Designing an antibody Fv against a plasmid stabilization system protein

How does an antibody cover exposed hydrophobic side chains while also satisfying the charged groups and backbone atoms beside them? That is the problem posed by this site on a plasmid stabilization system protein from Hyphomicrobiales. All structures and outcomes here are computed from models of the interface, not measured.

Target sequence: MKLVFDDQALADIENIFRWISQDNAAAAKAVVDRLLGSIELLISFPLIGRVGRESGTFEWVVPRLPYIVVYEIHQHADQVLITAVFHGAQDRSRDTEDSE

Starting Fv: VH: QVQLVQSGAEVKKPGSSVKVSCKASGGTLRNLRINWVRQAPGQGLEWMGGINLDYGIANYAQKFQGRVTITADKSTSTAYMELSSLRSEDTAVYYCARLRQDEETGGILMDVWGQGTTVTVSS VL: QSVLTQPPSASGTPGQRVTISCSGSSSLMNNGLLNWYQQLPGTAPKLLIYDDDYRPSGVPDRFSGSKSGTSASLAISGLQSEDEADYYCAALTGKSDGVVFGGGIKLTVL

Modelled complex:
Amino acid sequence: MKLVFDDQALADIENIFRWISQDNAAAAKAVVDRLLGSIELLISFPLIGRVGRESGTFEWVVPRLPYIVVYEIHQHADQVLITAVFHGAQDRSRDTEDSE
Amino acid sequence: QVQLVQSGAEVKKPGSSVKVSCKASGGTLRNLRINWVRQAPGQGLEWMGGINLDYGIANYAQKFQGRVTITADKSTSTAYMELSSLRSEDTAVYYCARLRQDEETGGILMDVWGQGTTVTVSS
Amino acid sequence: QSVLTQPPSASGTPGQRVTISCSGSSSLMNNGLLNWYQQLPGTAPKLLIYDDDYRPSGVPDRFSGSKSGTSASLAISGLQSEDEADYYCAALTGKSDGVVFGGGIKLTVL
Repeated sequence: MKLVFDDQALADIENIFRWISQDNAAAAKAVVDRLLGSIELLISFPLIGRVGRESGTFEWVVPRLPYIVVYEIHQHADQVLITAVFHGAQDRSRDTEDSE
Repeated sequence: QVQLVQSGAEVKKPGSSVKVSCKASGGTLRNLRINWVRQAPGQGLEWMGGINLDYGIANYAQKFQGRVTITADKSTSTAYMELSSLRSEDTAVYYCARLRQDEETGGILMDVWGQGTTVTVSS
Repeated sequence: QSVLTQPPSASGTPGQRVTISCSGSSSLMNNGLLNWYQQLPGTAPKLLIYDDDYRPSGVPDRFSGSKSGTSASLAISGLQSEDEADYYCAALTGKSDGVVFGGGIKLTVL
């Protein structure tokens, strides 16, 4: 599968970078590099995320970071489309996965 | 707790195919992700691919692309792995395992394993 | 090609602390997604450590994981005869292999 970012997701990642950079530019780069590296896992595990709040989307908790990635799986195009990235504390209406 | 029970041992001839089942029961079976891992005699573990039972969408390791088909029947909570054009090198124990993301850490893990299915390919 | 490297064997005596290792490329090791599996003879693998250093419920606290740079370790304190098994590290990757297993290390308890 191929990883594609839409404009909103790119803006979200840039905003994460800017927010952290206000205090520590090296930390901002490290977080964004880690975030992008972790998102690549969706190429091999596109269905690891939970059903998202928006119809047709999935939500994936980024390991060891406070971010949630929203994405769509376009199997016929062989692509994973990243549509948003948000901080888990900013807008809390996520599902809790049962019995895990 | 989720449990995975696999179909029984199989003996196959070269050139044939085998279809192994993995039935999930117990616990919460929503959004269940089943992955297949094989182990040849005296050798290590090798990931083959996986499927989400609710969506029926499979993904495959590049090595097995074109020879393996992973399917699911969500009405019975059962995943299937079919390996075609069998060779003696395909003699192995085939495991299914649940793959999940830990909610607290975000880690991705295989925490529940089936008992294994021995497939022997011999003429 | 994504590869995790483990020594083929290790040994220890009951009560000893042993450390078994796993190494890989920085791209494979930096995501915080290294797991450890124990495989007793004739049985399915069992998850021992996930996410570098977390222990699932039911795994004794004498098992611990750590990772630094491109090297990871599984430590077993208070070694017991039932710890004689094969141990695999595993990493998740977005590349074509998905889950990469180390070659496994046979732990012998003397």

Numbering runs sequentially along each chain rather than following an antibody scheme. Binder residues are labelled heavy-chain or light-chain. Each trial makes a mutation in the incumbent, the best design so far, and is compared with it.

1. Q: Heavy-chain I108, in CDR-H3, rests against target I48. What does I108V do? A: It is predicted to bind better and becomes the incumbent. Valine touches both target I48 and W60, and heavy-chain N31 gains a hydrogen bond to the target G49 backbone, although contacts with target V51 and R64 are lost elsewhere. The shorter side chain may let the loop settle closer.

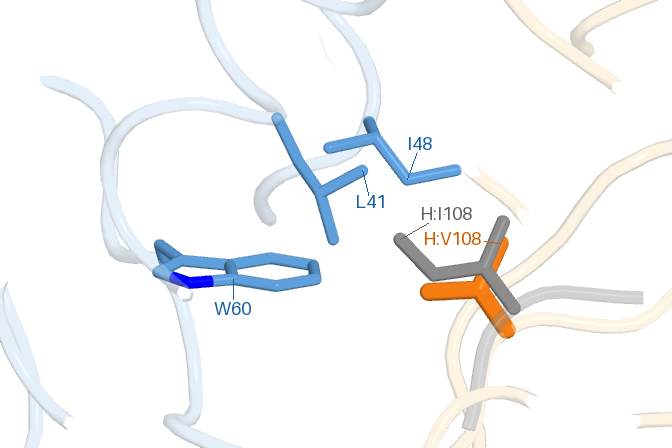
Heavy-chain I108V near target L41, I48 and W60, with the old side chain gray, the new one orange and target residues blue. Throughout, dashed lines are the polar contacts of just the one model drawn; the text goes by what most predictions agree on, which may be fewer bonds.

2. Q: Heavy-chain N31, in CDR-H1, now bonds to the target G49 backbone. How does N31G fare? A: The prediction is about level, so the incumbent stays. Glycine makes no lasting contact, which suggests that this hydrogen bond contributes little.

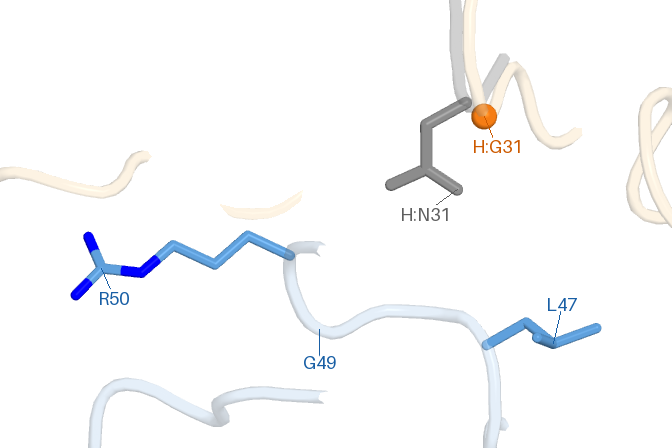
Heavy-chain N31G beside target L47, G49 and R50.

3. Q: Light-chain G32, in CDR-L1, grazes target R34 and P63. What follows from G32L? A: It comes out behind in the prediction. Leucine finds no steady partner, light-chain L33 trades target L41 for R64, and light-chain D51 loses its salt bridge to that arginine. The added bulk probably displaces the loop.

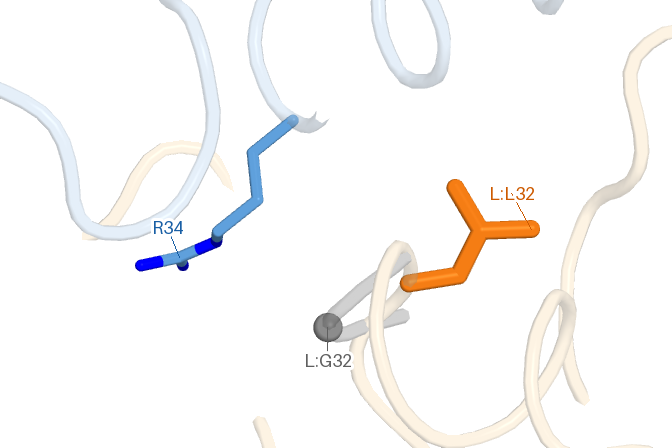
Light-chain G32L near target R34.

4. Q: Heavy-chain Q101, in CDR-H3, lies against target W60 and V61 and hydrogen-bonds to the latter's backbone. What about Q101W? A: It is predicted to be severely damaging. Tryptophan spreads onto target I48, G49 and R50 as well, but gives up the backbone bond. Wider contact apparently cannot replace a well-placed polar group.

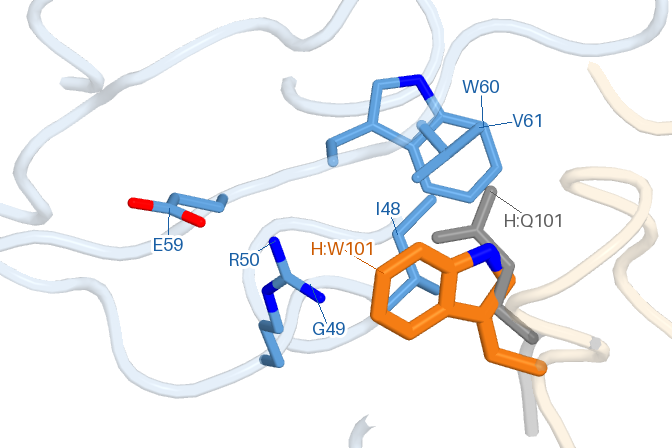
Heavy-chain Q101W among target I48, R50, W60 and V61.

5. Q: Back at light-chain G32, with its faint contacts to target R34 and P63, how does G32N do? A: It is expected to hurt. Asparagine gains no stable contact, and target L41 passes from light-chain L33 to light-chain L92. Since polar and hydrophobic replacements both fall behind, the loop may need glycine's small size or flexibility.

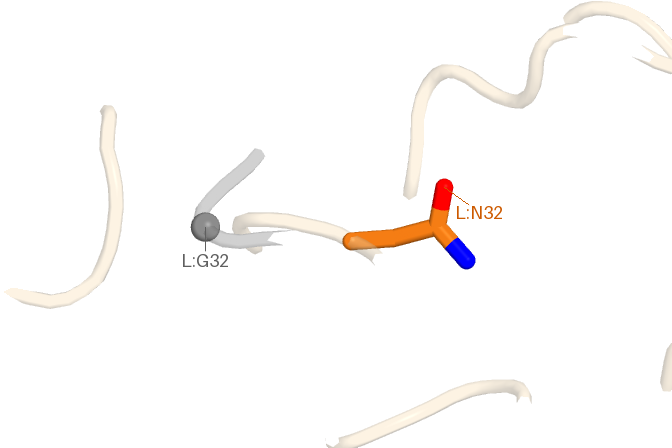
Light-chain G32N, with the old binder laid onto the new pose and no target residue close enough to draw.

6. Q: Heavy-chain G106, in CDR-H3, brushes target W60, V61 and P63. What is the effect of G106I? A: The variant is less likely to bind, by the model. Isoleucine takes over packing against target V61 from heavy-chain Q101, and heavy-chain E103 loses its salt bridge to target R50. Branching so near the backbone may strain this loop.

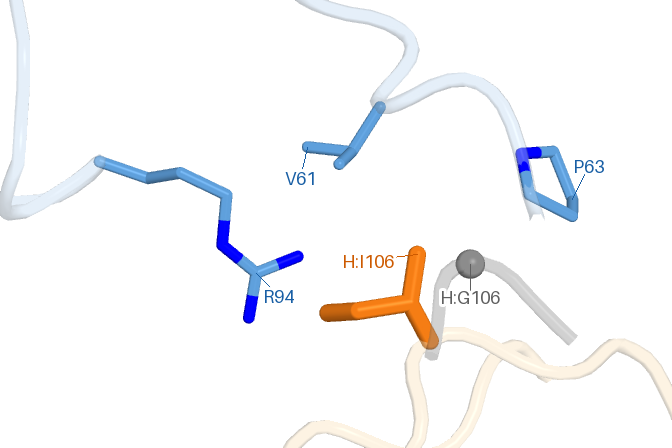
Heavy-chain G106I with target V61, P63 and R94.

7. Q: Heavy-chain Y55, in CDR-H2, covers target L47 and F58. How does Y55H compare? A: It is predicted to bind worse. Histidine keeps both partners, but heavy-chain N52 slips off target L47. A smaller, more polar ring probably covers this hydrophobic patch less well.

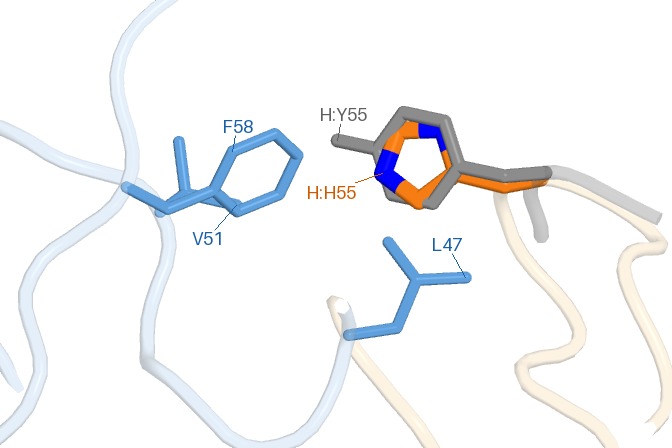
Heavy-chain Y55H beside target L47, V51 and F58.

8. Q: What if that same heavy-chain tyrosine, over target L47 and F58, undergoes Y55W? A: The mutation is predicted to be tolerated, without displacing the incumbent. Tryptophan touches the same pair, consistent with a preference for a large aromatic ring.

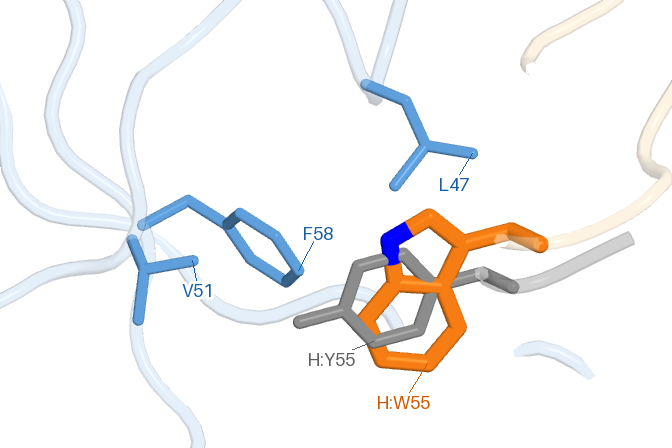
Heavy-chain Y55W beside target L47, V51 and F58.

9. Q: Light-chain L92, in CDR-L3, leans on target F45. What does the isomer swap L92I bring? A: It comes out ahead in the prediction and is carried forward. Isoleucine still meets target F45, while light-chain Y54 gains contact with target R64. The different branching may seat the light chain better, though the local contacts do not show how.

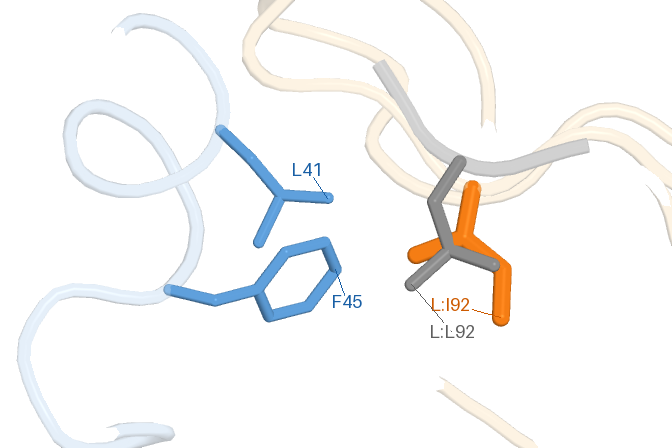
Light-chain L92I near target L41 and F45.

10. Q: Heavy-chain G106 still only skims target W60, V61 and P63. How does G106H fare? A: Predicted binding hardly changes, and glycine stays. Like isoleucine, histidine touches target V61 and costs heavy-chain E103 its salt bridge to target R50. That loss alone therefore seems not to explain the G106I result.

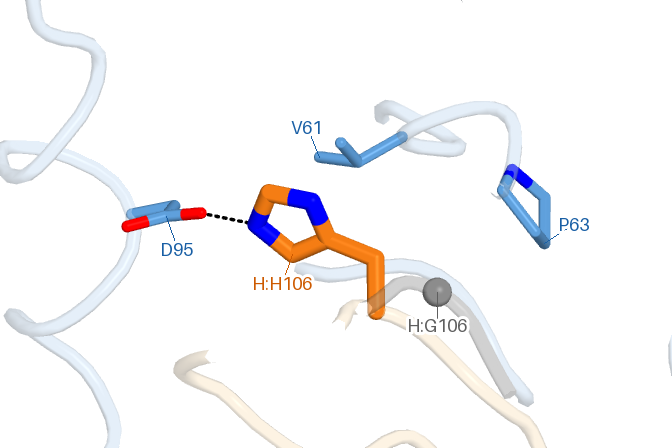
Heavy-chain G106H with target V61, P63 and D95.

11. Q: Light-chain V99, in CDR-L3, just reaches target F45. What happens with V99I? A: The model rates it about even with the incumbent, which remains. Isoleucine meets the ring more fully, but extra packing from this side appears to add little.

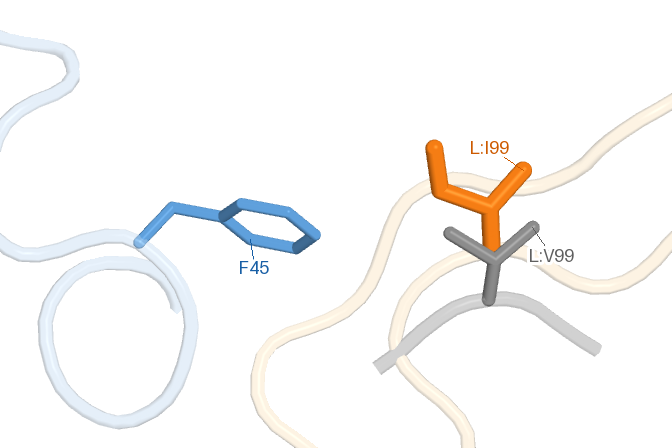
Light-chain V99I next to target F45.

12. Q: Heavy-chain Q101 contacts target W60 and V61 and bonds to the backbone there. What does Q101D do? A: It falls far behind in the prediction. Aspartate forms a salt bridge with target R50 and touches I48, but abandons glutamine's contacts, and heavy-chain L99 and V108 lose some packing. Both replacements at this position forfeit the backbone bond, suggesting that glutamine's reach and amide matter.

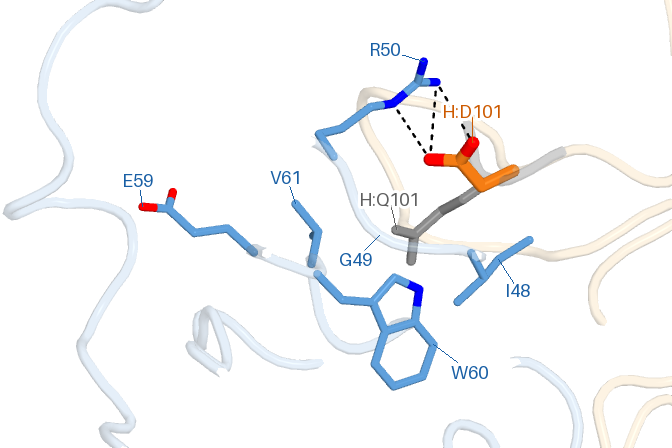
Heavy-chain Q101D among target I48, R50, W60 and V61.

13. Q: Light-chain T93, in CDR-L3, lightly contacts target L41, S44 and F45. What comes of T93S? A: It is predicted to be damaging. Serine no longer reaches target F45, the pose shifts, and light-chain Y54 leaves target R64. Threonine's methyl group may help hold the loop in position.

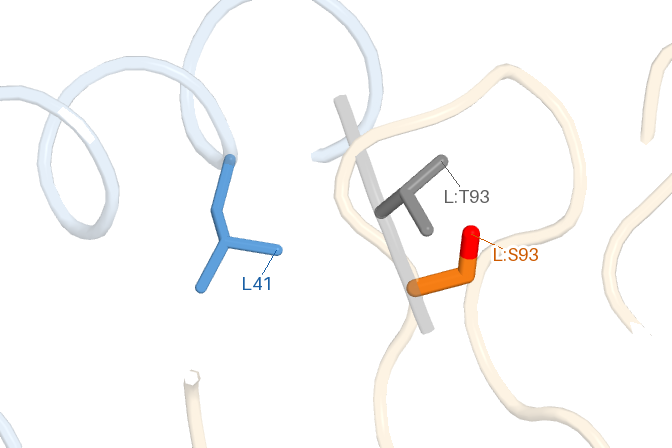
Light-chain T93S near target L41.

14. Q: Heavy-chain R33, in CDR-H1, lies against target F45 in the incumbent. How does R33N compare? A: It is expected to help and joins the incumbent. Asparagine exchanges that contact for a hydrogen bond to the target L47 backbone. A short, neutral amide plausibly suits this hydrophobic loop better than a long, charged side chain.

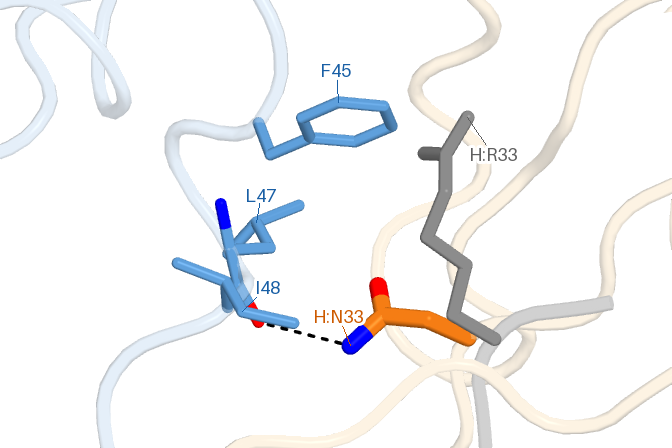
Heavy-chain R33N beside target F45, L47 and I48.

15. Q: Heavy-chain N52, in CDR-H2, touches target L47. What is the result of N52L? A: It is predicted to bind far worse. Leucine keeps the contact, and heavy-chain N31 loses its bond to target G49, which seemed dispensable earlier. The contacts do not explain so large a drop; asparagine perhaps supports the shape of its own loop.

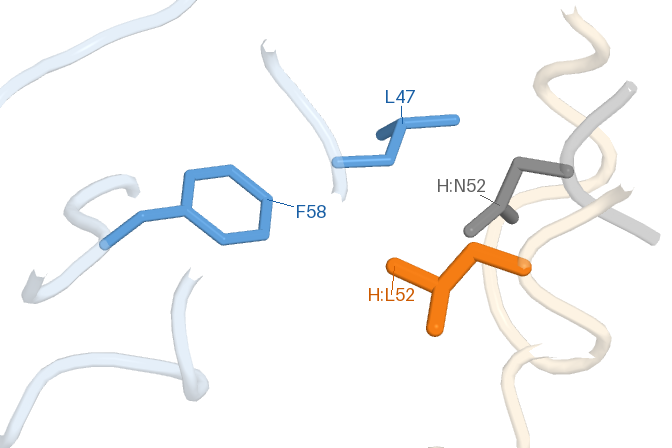
Heavy-chain N52L with target L47 and F58.

16. Q: Heavy-chain L99, in CDR-H3, sits against target F45 and I48. What about L99W? A: By the model, binding becomes less likely. Tryptophan has the same partners and adds none, so its bulk may simply crowd the interface.

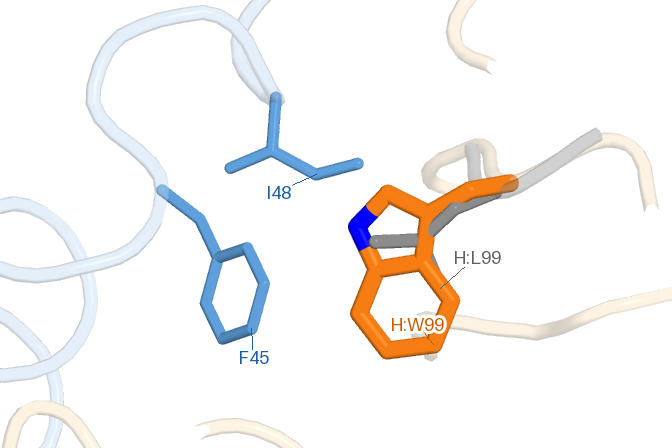
Heavy-chain L99W near target F45 and I48.

17. Q: Light-chain L33, in CDR-L1, contacts target L41 and P63. How does L33I do? A: It is predicted to be neutral, and the incumbent stands. Isoleucine keeps both contacts, so either shape appears to serve.

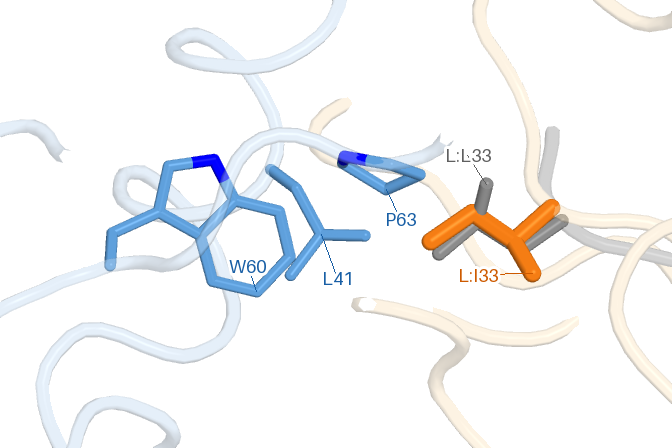
Light-chain L33I with target L41, W60 and P63.

The best design of the series combines heavy-chain R33N and I108V with light-chain L92I. It is predicted to bind far better than the start, and its interface is modelled with confidence.

Final Fv: VH: QVQLVQSGAEVKKPGSSVKVSCKASGGTLRNLNINWVRQAPGQGLEWMGGINLDYGIANYAQKFQGRVTITADKSTSTAYMELSSLRSEDTAVYYCARLRQDEETGGVLMDVWGQGTTVTVSS VL: QSVLTQPPSASGTPGQRVTISCSGSSSLMNNGLLNWYQQLPGTAPKLLIYDDDYRPSGVPDRFSGSKSGTSASLAISGLQSEDEADYYCAAITGKSDGVVFGGGIKLTVL

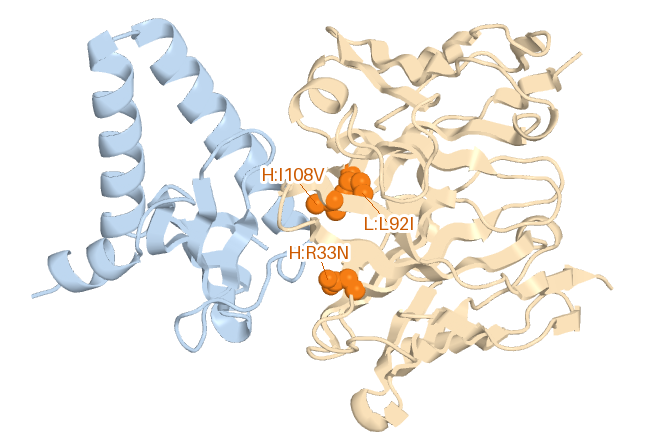
The final complex, with the target pale blue, the binder pale orange and side chains that differ from the start as orange spheres.

The predictions favor moderately sized aliphatic side chains around target F45 and I48: isoleucine at light-chain 92, leucine at heavy-chain 99 and valine at heavy-chain 108. Target L47 and F58 suit a large aromatic ring at heavy-chain 55, while target L41 and P63 accept leucine or isoleucine at light-chain 33.

They also favor amides at key positions: heavy-chain Q101 bonding to the target V61 backbone, heavy-chain N33 bonding to the target L47 backbone, and heavy-chain N52 beside that leucine. Salt bridges complete the modelled interface, joining heavy-chain E103 to target R50, light-chain D51 and D53 to target R64, and light-chain K95 to target E40, though no trial mutates these residues.

The changes to avoid most are tryptophan or aspartate at heavy-chain 101 and leucine at heavy-chain 52. The predictions also disfavor enlarging light-chain G32, trimming light-chain T93, and the heavy-chain mutations Y55H, L99W and G106I. At this site, fit appears to count for more than added bulk.